# Designing a minibinder for phosphoheptose isomerase

The target is phosphoheptose isomerase from a Chloroflexota bacterium.

Target sequence: MSAPELAGHLERLGRRLEMLRAESVEPMATAIEAAWRRNASMFVAGNGGSAATALHFATDLCKTTLSRDSQFPRIKAIALSANVGLLTAWSNDESFDQVFAEQLRNLACDGDLVILISTSGDSSNLLATAAIAKDLGVHSVAIAPQDSMLSGMVDITVGVEAESPQIAEDLHLAICHAVTTYMQAVLADR

Starting binder sequence: GFSFSDDKEFFKNSPEGKNMRKILKFILFYRKKVKEGKATEKDKKALKLLEDVFFKEMYEYLASKQ

Computed backbone of the complex, before any changes:
């Protein structure tokens, strides 16, 4: 017999998954497809569990989307949580607010895309990243609560509201996997 | 980040943060009108202005923390 806490979590997650609609995710998928067609770079960022989700999604975009029939052009995705040297250097020398935004200054070009993943939508390092993206001509997507500060800073928001951060994080990964599946089909059909 | 409580307090309780939350509510209202095909050209211009103001206020807040 499972603990009530286990069943309750899984039941809430199931209900939230049923509420997700492909139409809510479609603007994100379209932005990623457009960035790929421009041969643009894509950057993914998040904190804590969302830093892990960003790594996972960047891996899926780069590798899981490949087909046997064609290896080019590929999706160019980088998780901004990946370089621990840059994370620690910016945190130690300036502030944790800059750890993602400053990487865009080094790496991004006009027309590139950034994808920001946040359970709260109010973290300063993601808000700073959205702000710098605007200055650089980088298009921006957030997976975050629709009424969050981050939603006001980005071009596209895939709204996620949940009873806990853990449920939100599971929904974020489900959305990322749905987009991965879509892009896999796009790349296979080119 | 490490200053989540400071940012949360600012957005919730400061006069500037309260104003930003008001602007965000209007942005969301107009974005819904645009999505539903109900927005006039005047509504679209209002949305653009609200977005520009929101972005400027956030940029100034983030800059003030450095």
């Amino acid at each position: 017999m499972s603990a009530p806490e286990l069943a309750g979590h899984l039941e809430r997650l199931g209900r939230r998954l049923e509420m997700l609609r492909a139409e809510s995710v479609e603007p994100m998928a379209t932005a990623i497809e457009a960035a790929w067609r421009r041969n643009a770079s894509m950057f993914v960022a998040g904190n804590g569990g969302s830093a892990a989700t960003a790594l996972h999604f960047a891996t899926d975009l780069c590798k899981t989307t490949l087909s046997r029939d064609s290896q080019f052009p590929r999706i160019k995705a980088i998780a901004l949580s990946a370089n621990v040297g840059l994370l620690t250097a910016w945190s130690n020398d300036e502030s944790f607010d800059q750890v993602f935004a400053e990487q865009l200054r080094n790496l991004a070009c006009d027309g590139d895309l950034v994808i920001l993943i946040s359970t709260s939508g109010d973290s300063s390092n993601l808000l700073a990243t959205a702000a710098i993206a605007k200055d650089l001509g980088v298009h921006s997507v957030a997976i975050a609560p629709q009424d969050s500060m981050l939603s006001g800073m980005v071009d596209i928001t895939v709204g996620v509201e949940a009873e806990s951060p853990q449920i939100a994080e599971d929904l974020h990964l489900a959305i990322c996997h749905a987009v991965t599946t879509y892009m896999q089909a796009v790349l296979a059909d080119r | 980040g490490f200053s989540f409580s400071d940012d949360k307090e600012f957005f919730k309780n400061s006069p500037e943060g309260k104003n930003m939350r008001k602007i965000l509510k209007f942005i969301l209202f107009y974005r819904k009108k645009v999505k539903e095909g109900k927005a006039t050209e005047k509504d679209k211009k209002a949305l653009k202005l609200l977005e520009d103001v929101f972005f400027k206020e956030m940029y100034e807040y983030l800059a003030s923390k450095q």

All structures and binding outcomes here are predicted from models of the target–binder complex, not measured.

## Helix 3 and its neighbours

Q: How does the starting binder respond to changing phenylalanine 11 to leucine, phenylalanine 55 to methionine and methionine 58 to valine?

A: Predicted binding is much weaker, with no reliable pose. Originally, binder Phe11 in helix 1 and Met58 in helix 3 share target Leu127 and Met149, while binder Phe55 covers target Ala131, Lys134 and Met153. Shrinking all three may leave this largely nonpolar patch underfilled.

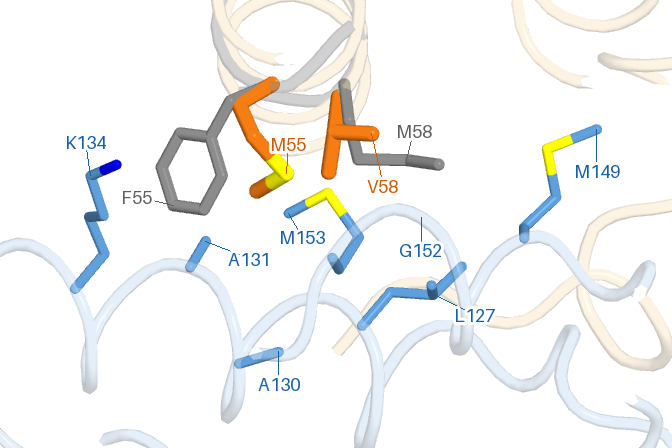
Phenylalanine 55 to methionine and methionine 58 to valine, overlaid on the earlier pose near target Leu127 and Met153, with old side chains gray, new ones orange and target residues blue. In every panel, a dashed line is a polar contact in that particular model; the discussion ignores those that don't recur across predictions.

Q: What about changing the binder's phenylalanine 4 to methionine, tyrosine 59 to asparagine and leucine 62 to alanine?

A: This is expected to hurt badly, and the placement becomes uncertain. Binder Phe4 only grazes target Ser123, but Tyr59 rests on target Ala131 and hydrogen-bonds to Asp135, and binder Leu62 covers target Leu127 and Ala128. The shorter replacements on helix 3 probably cannot reach these partners.

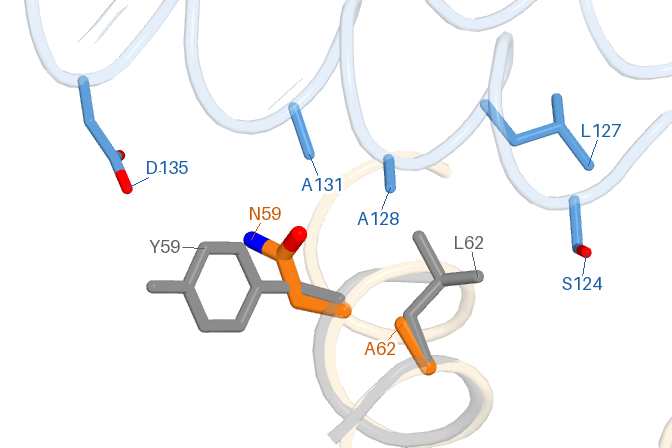
Leucine 62 to alanine and tyrosine 59 to asparagine, near target Leu127, Ala128, Ala131 and Asp135.

Q: What does binder leucine 62 to methionine do alone?

A: The design is inferior by the score. Methionine touches the same target residues, Leu127 and Ala128, and binder Tyr59 adds packing against target Asp135, so the contacts do not explain the loss. A branched, less flexible side chain may fit better.

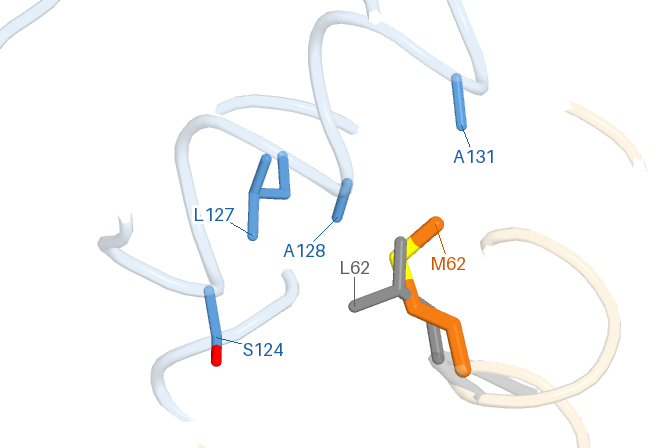
Leucine 62 to methionine, beside target Leu127 and Ala128.

Q: How does helix 3 take aspartate 52 to lysine, phenylalanine 54 to aspartate and phenylalanine 55 to valine?

A: Predicted binding is far weaker, and no dependable complex emerges. Binder Asp52 is marginal, just brushing target Lys134, whereas binder Phe54 lies across target Met149, Gly152 and Met153. Placing a charge on that greasy surface while shortening position 55 is a plausible cause.

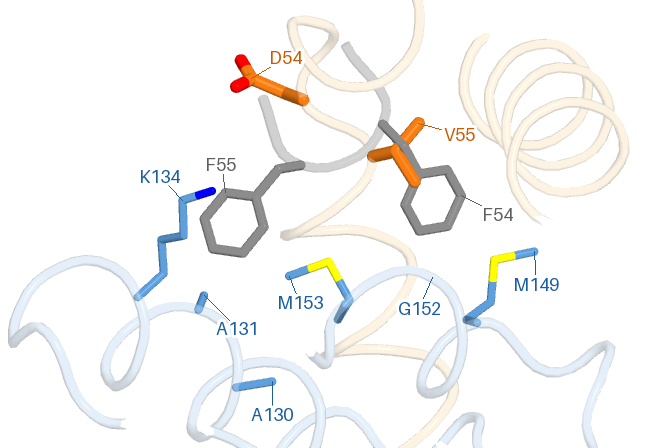
Phenylalanine 55 to valine and phenylalanine 54 to aspartate, overlaid on the earlier pose near target Lys134, Met149 and Met153.

Q: What follows from binder tyrosine 59 to arginine?

A: Predicted binding is stronger, and this becomes the best design so far. A salt bridge to target Asp135 replaces tyrosine's hydrogen bond and its packing on Ala131. Arginine's long, positive side chain suits that carboxylate.

Other contacts shift too. Binder Asp7 settles against target Ser124 and escapes the like charge of Asp97, and binder Phe11 reaches target Asp122. Binder Leu28 and Phe55 lose target Gln146 and Ala131, respectively.

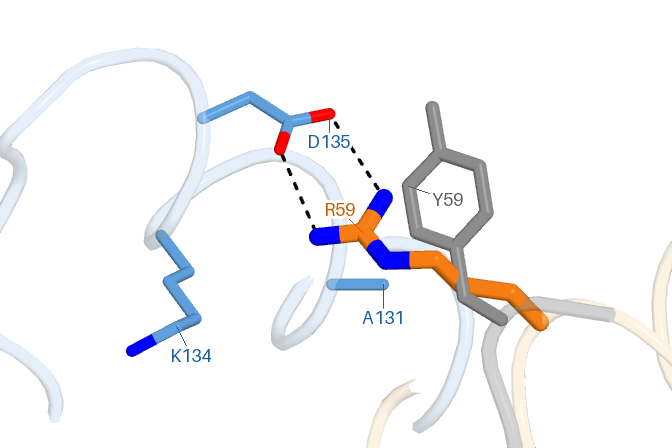
Tyrosine 59 to arginine, with target Ala131, Lys134 and Asp135.

## Around target Leu127 and Met149

Q: With binder Arg59 carried forward, what comes of phenylalanine 11 to valine, leucine 28 to proline and leucine 62 to isoleucine?

A: The design is far inferior by the score and has no trustworthy pose. Valine probably cannot span target Asp122, Leu127 and Met149 as Phe11 does. Proline may distort helix 2 where binder Leu28 meets target Asp147. Isoleucine is a milder replacement for Leu62, which contacts target Ser124, Leu127 and Ala128, and its own effect is unknown.

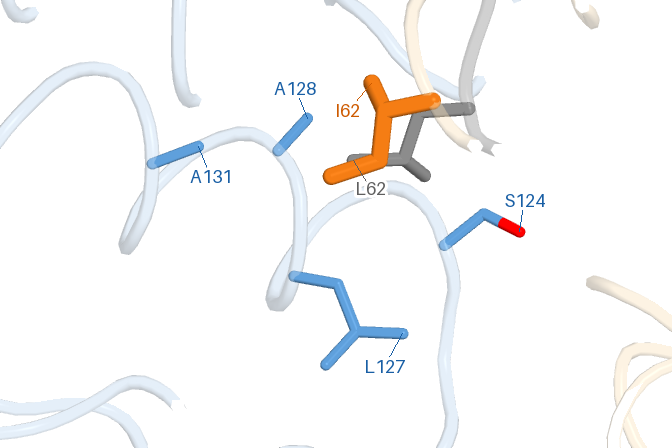
Leucine 62 to isoleucine, near target Ser124, Leu127 and Ala128.

Q: And the binder's phenylalanine 11 to methionine, arginine 31 to valine and methionine 58 to leucine?

A: These are expected to hurt greatly, leaving the binding position unresolved. Valine cannot reproduce the hydrogen bond from binder Arg31, in helix 2, to the backbone of target Ser151. The other substitutions reshape both side chains that share target Leu127 and Met149. Any of the three could be responsible.

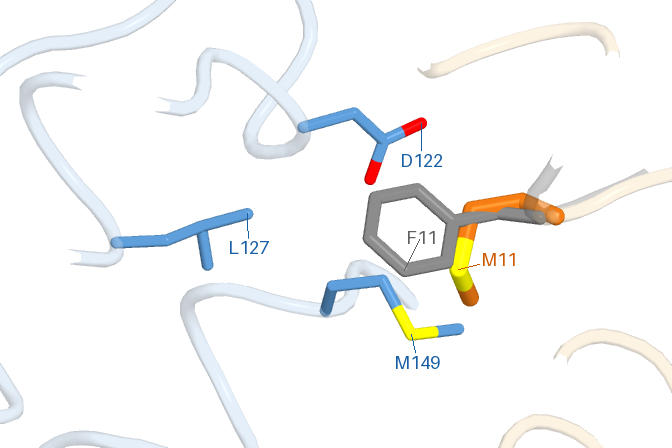
Phenylalanine 11 to methionine, overlaid on the earlier pose beside target Asp122, Leu127 and Met149.

Q: What is the result of changing the binder's phenylalanine 4 to glutamate, lysine 8 to glutamine and methionine 58 to isoleucine?

A: The design is superior by the score, and all three substitutions are kept. Binder Ile58 preserves methionine's contacts with target Leu127, Met149 and Met153, perhaps with a firmer fit. In helix 1, Gln8 meets target Ser120, where lysine had no stable partner.

Binder Glu4 gives up the packing that Phe4 makes in the Arg59 design against target Asn47, Phe96, Ser123 and Asn125, so that packing appears dispensable. No substitution can be credited individually.

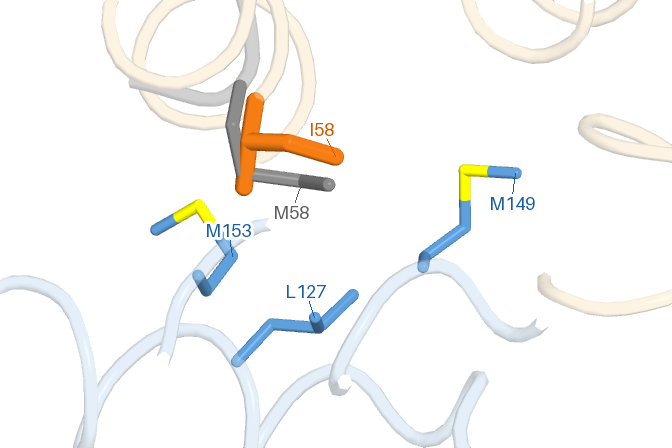
Methionine 58 to isoleucine, against target Leu127, Met149 and Met153.

## Helices 2 and 3 along the target's 146–154 stretch

Q: How does this updated binder fare with leucine 24 to glutamine, arginine 59 to lysine and glutamine 66 to valine?

A: Predicted binding is weaker. Binder Gln24 hydrogen-bonds to target Ser151 and the backbone of Gln146 and Ser148, but loses leucine's contact with Met149. Binder Lys59 keeps the salt bridge to target Asp135 without the backbone bond to Ala131 that arginine now makes. Val66 drops the binder tail's faint contacts.

Elsewhere, binder Arg21 and Lys25 gain salt bridges to target Asp122 and Asp147, respectively, while binder Leu62 leaves target Leu127. The added polar contacts apparently do not make up for what is lost.

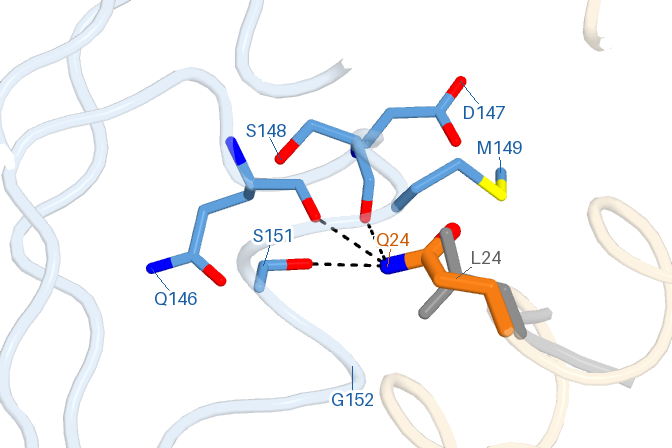
Leucine 24 to glutamine, near target Gln146, Ser148, Met149 and Ser151.

Q: What happens with binder isoleucine 58 to tyrosine?

A: Predicted binding is much weaker. The ring keeps target Leu127 and Met153 but trades Met149 for Ala131. Although binder Arg31 gains a hydrogen bond to target Ser151, binder Asp7 loses its packing and backbone bond at target Ser124, and Phe11 leaves target Asp122. Tyrosine may be too bulky here, displacing helix 1.

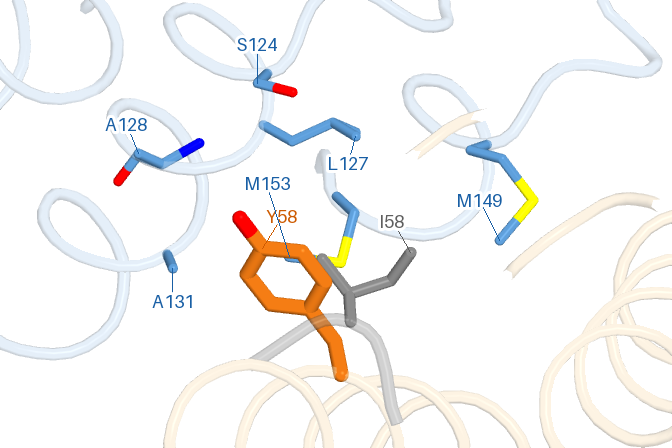
Isoleucine 58 to tyrosine, among target Leu127, Ala131, Met149 and Met153.

Q: What do aspartate 52 to glutamate, phenylalanine 54 to leucine and tyrosine 61 to glutamate do in helix 3?

A: They are expected to hurt considerably, and the model finds no convincing pose. Binder Asp52 and Tyr61 only skim target Lys134 and Ser124, respectively. Suspicion therefore falls on removing the ring that covers target Met149, Gly152 and Met153, though effects on the binder's fold are also possible.

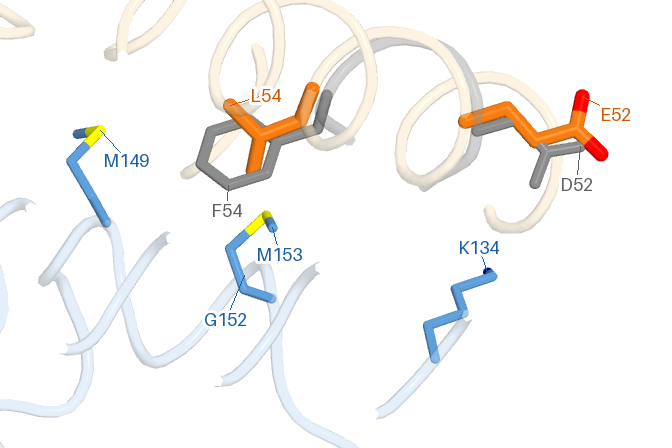
Phenylalanine 54 to leucine and aspartate 52 to glutamate, overlaid on the earlier pose near target Lys134, Met149 and Met153.

Q: What if binder phenylalanine 54 to leucine comes with glutamine 8 to glutamate and arginine 31 to valine?

A: By the score this is far inferior, again without a reliable pose. It removes the same ring, along with the side chain that bonds to target Ser151, and puts a charge where Gln8 meets target Ser120. The recurring losses suggest that binder positions 31 and 54 matter, without isolating either.

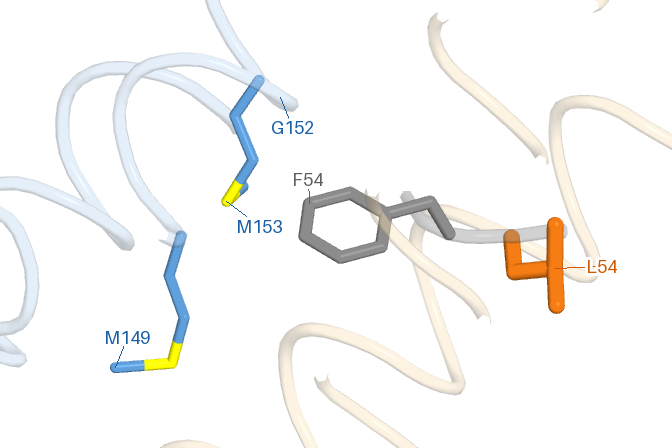
Phenylalanine 54 to leucine, beside target Met149, Gly152 and Met153.

Q: How does binder leucine 24 to threonine compare?

A: Predicted binding is weaker. Leucine lies against target Asp147, Ser148 and Met149, which the shorter threonine hardly reaches. Binder Arg21 and Arg31 gain hydrogen bonds to the target backbone, but binder Ile58 loses target Met149 and Leu62 loses target Leu127. As with glutamine here, a polar replacement seems to loosen nonpolar packing.

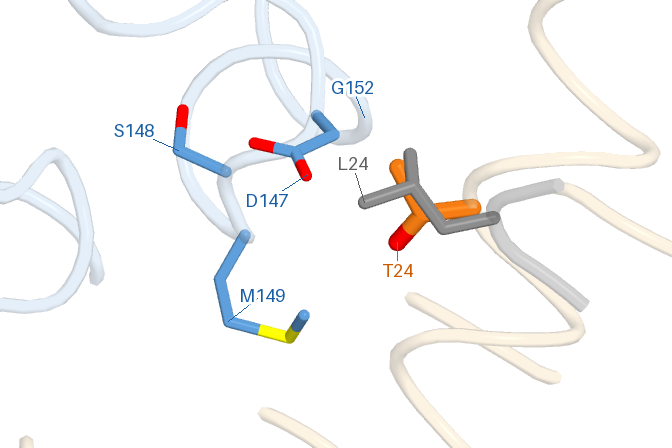
Leucine 24 to threonine, near target Asp147, Ser148, Met149 and Gly152.

## Helix 1 and the methionine patch

Q: What is the effect of binder aspartate 6 to glutamate?

A: Predicted binding is essentially unchanged, and the substitution is not kept. Neither residue has a lasting target contact, and the charge stays the same.

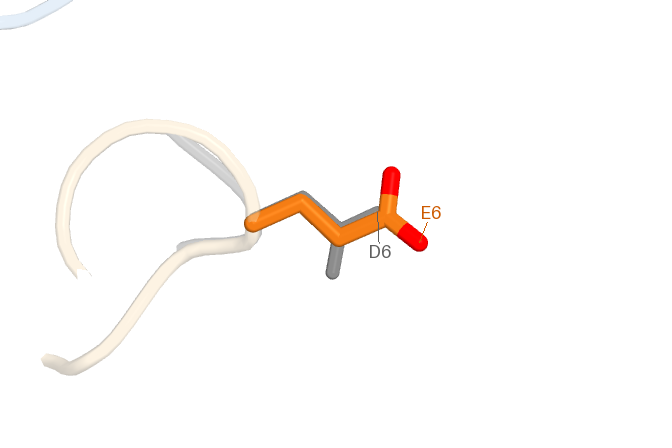
Aspartate 6 to glutamate, with no target residue close enough to draw.

Q: What about the binder's arginine 31 to lysine, phenylalanine 54 to tyrosine and leucine 62 to isoleucine?

A: Together they are expected to help, giving a new best design so far. Binder Lys31 bonds to the backbone of target Val154 as well as Ser151. Binder Tyr54 keeps the ring's packing and adds a hydrogen bond to the backbone of target Met149. Binder Ile62 holds target Leu127 and Ala128 while exchanging Ser124 for Asp97.

Binder Met20 also joins target Met149 as Ile58 leaves it, and binder Leu24 loses target Asp147 and Ser148. Adding hydrogen bonds while keeping the ring may explain the gain, but the three effects cannot be separated.

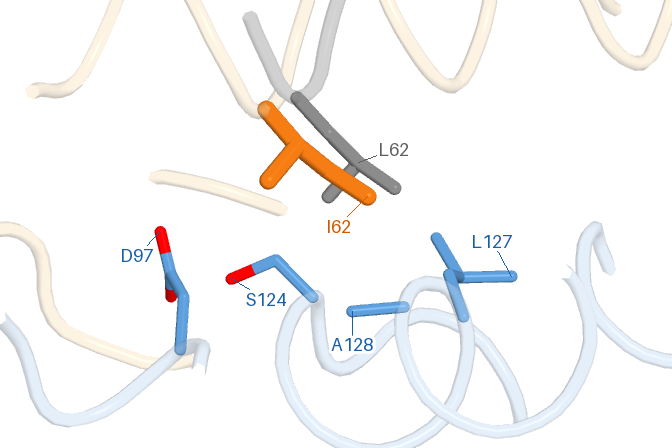
Leucine 62 to isoleucine, with target Asp97, Ser124, Leu127 and Ala128.

Q: From there, what follows glutamate 4 to threonine, arginine 21 to glutamate and tyrosine 54 to phenylalanine in the binder?

A: Predicted binding is far weaker, with no settled pose. Binder Glu4 has no stable contact to lose. Phenylalanine removes the hydrogen bond to target Met149, yet earlier designs tolerate it. Binder Arg21 also leans on target Met149, and reversing its charge near target Asp122 and Asp147 may cause repulsion.

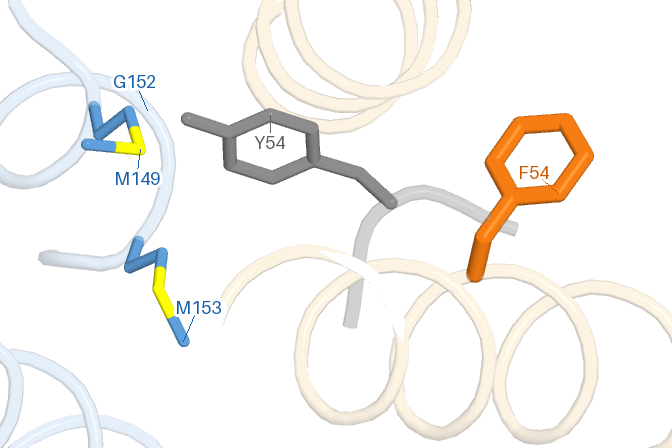
Tyrosine 54 to phenylalanine, beside target Met149, Gly152 and Met153.

## What this target wants

The best design overall carries Glu4, Gln8, Lys31, Tyr54, Ile58, Arg59 and Ile62. Its predicted binding is much stronger than the starting binder's, and its interface is modelled with confidence.

Final binder sequence: GFSESDDQEFFKNSPEGKNMRKILKFILFYKKKVKEGKATEKDKKALKLLEDVYFKEIREYIASKQ

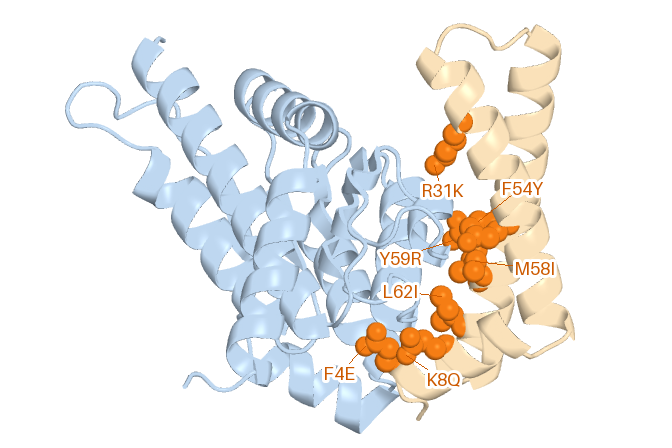
The final complex, with the target pale blue, the binder pale orange and side chains that differ from the start as orange spheres.

The predictions favor a nonpolar core over target Leu127, Met149 and Met153. On the binder, that means aromatic rings at 11, 54 and 55, leucine at 24, and aliphatic side chains such as isoleucine at 58 and 62. The evidence for the rings comes only from combined substitutions.

Around that core, they favor binder Arg59 paired with target Asp135, and a long hydrogen-bond donor at 31 reaching the target backbone at Ser151. The best design also retains binder Asp7 on target Ser124 and binder Lys65 paired with target Asp97.

They disfavor tyrosine at binder position 58, methionine at 62 and threonine at 24. Less certainly, they disfavor shrinking the rings, proline in helix 2 and a negative charge at 21 or 54. Extra polar contacts appear most useful when the nonpolar core stays covered.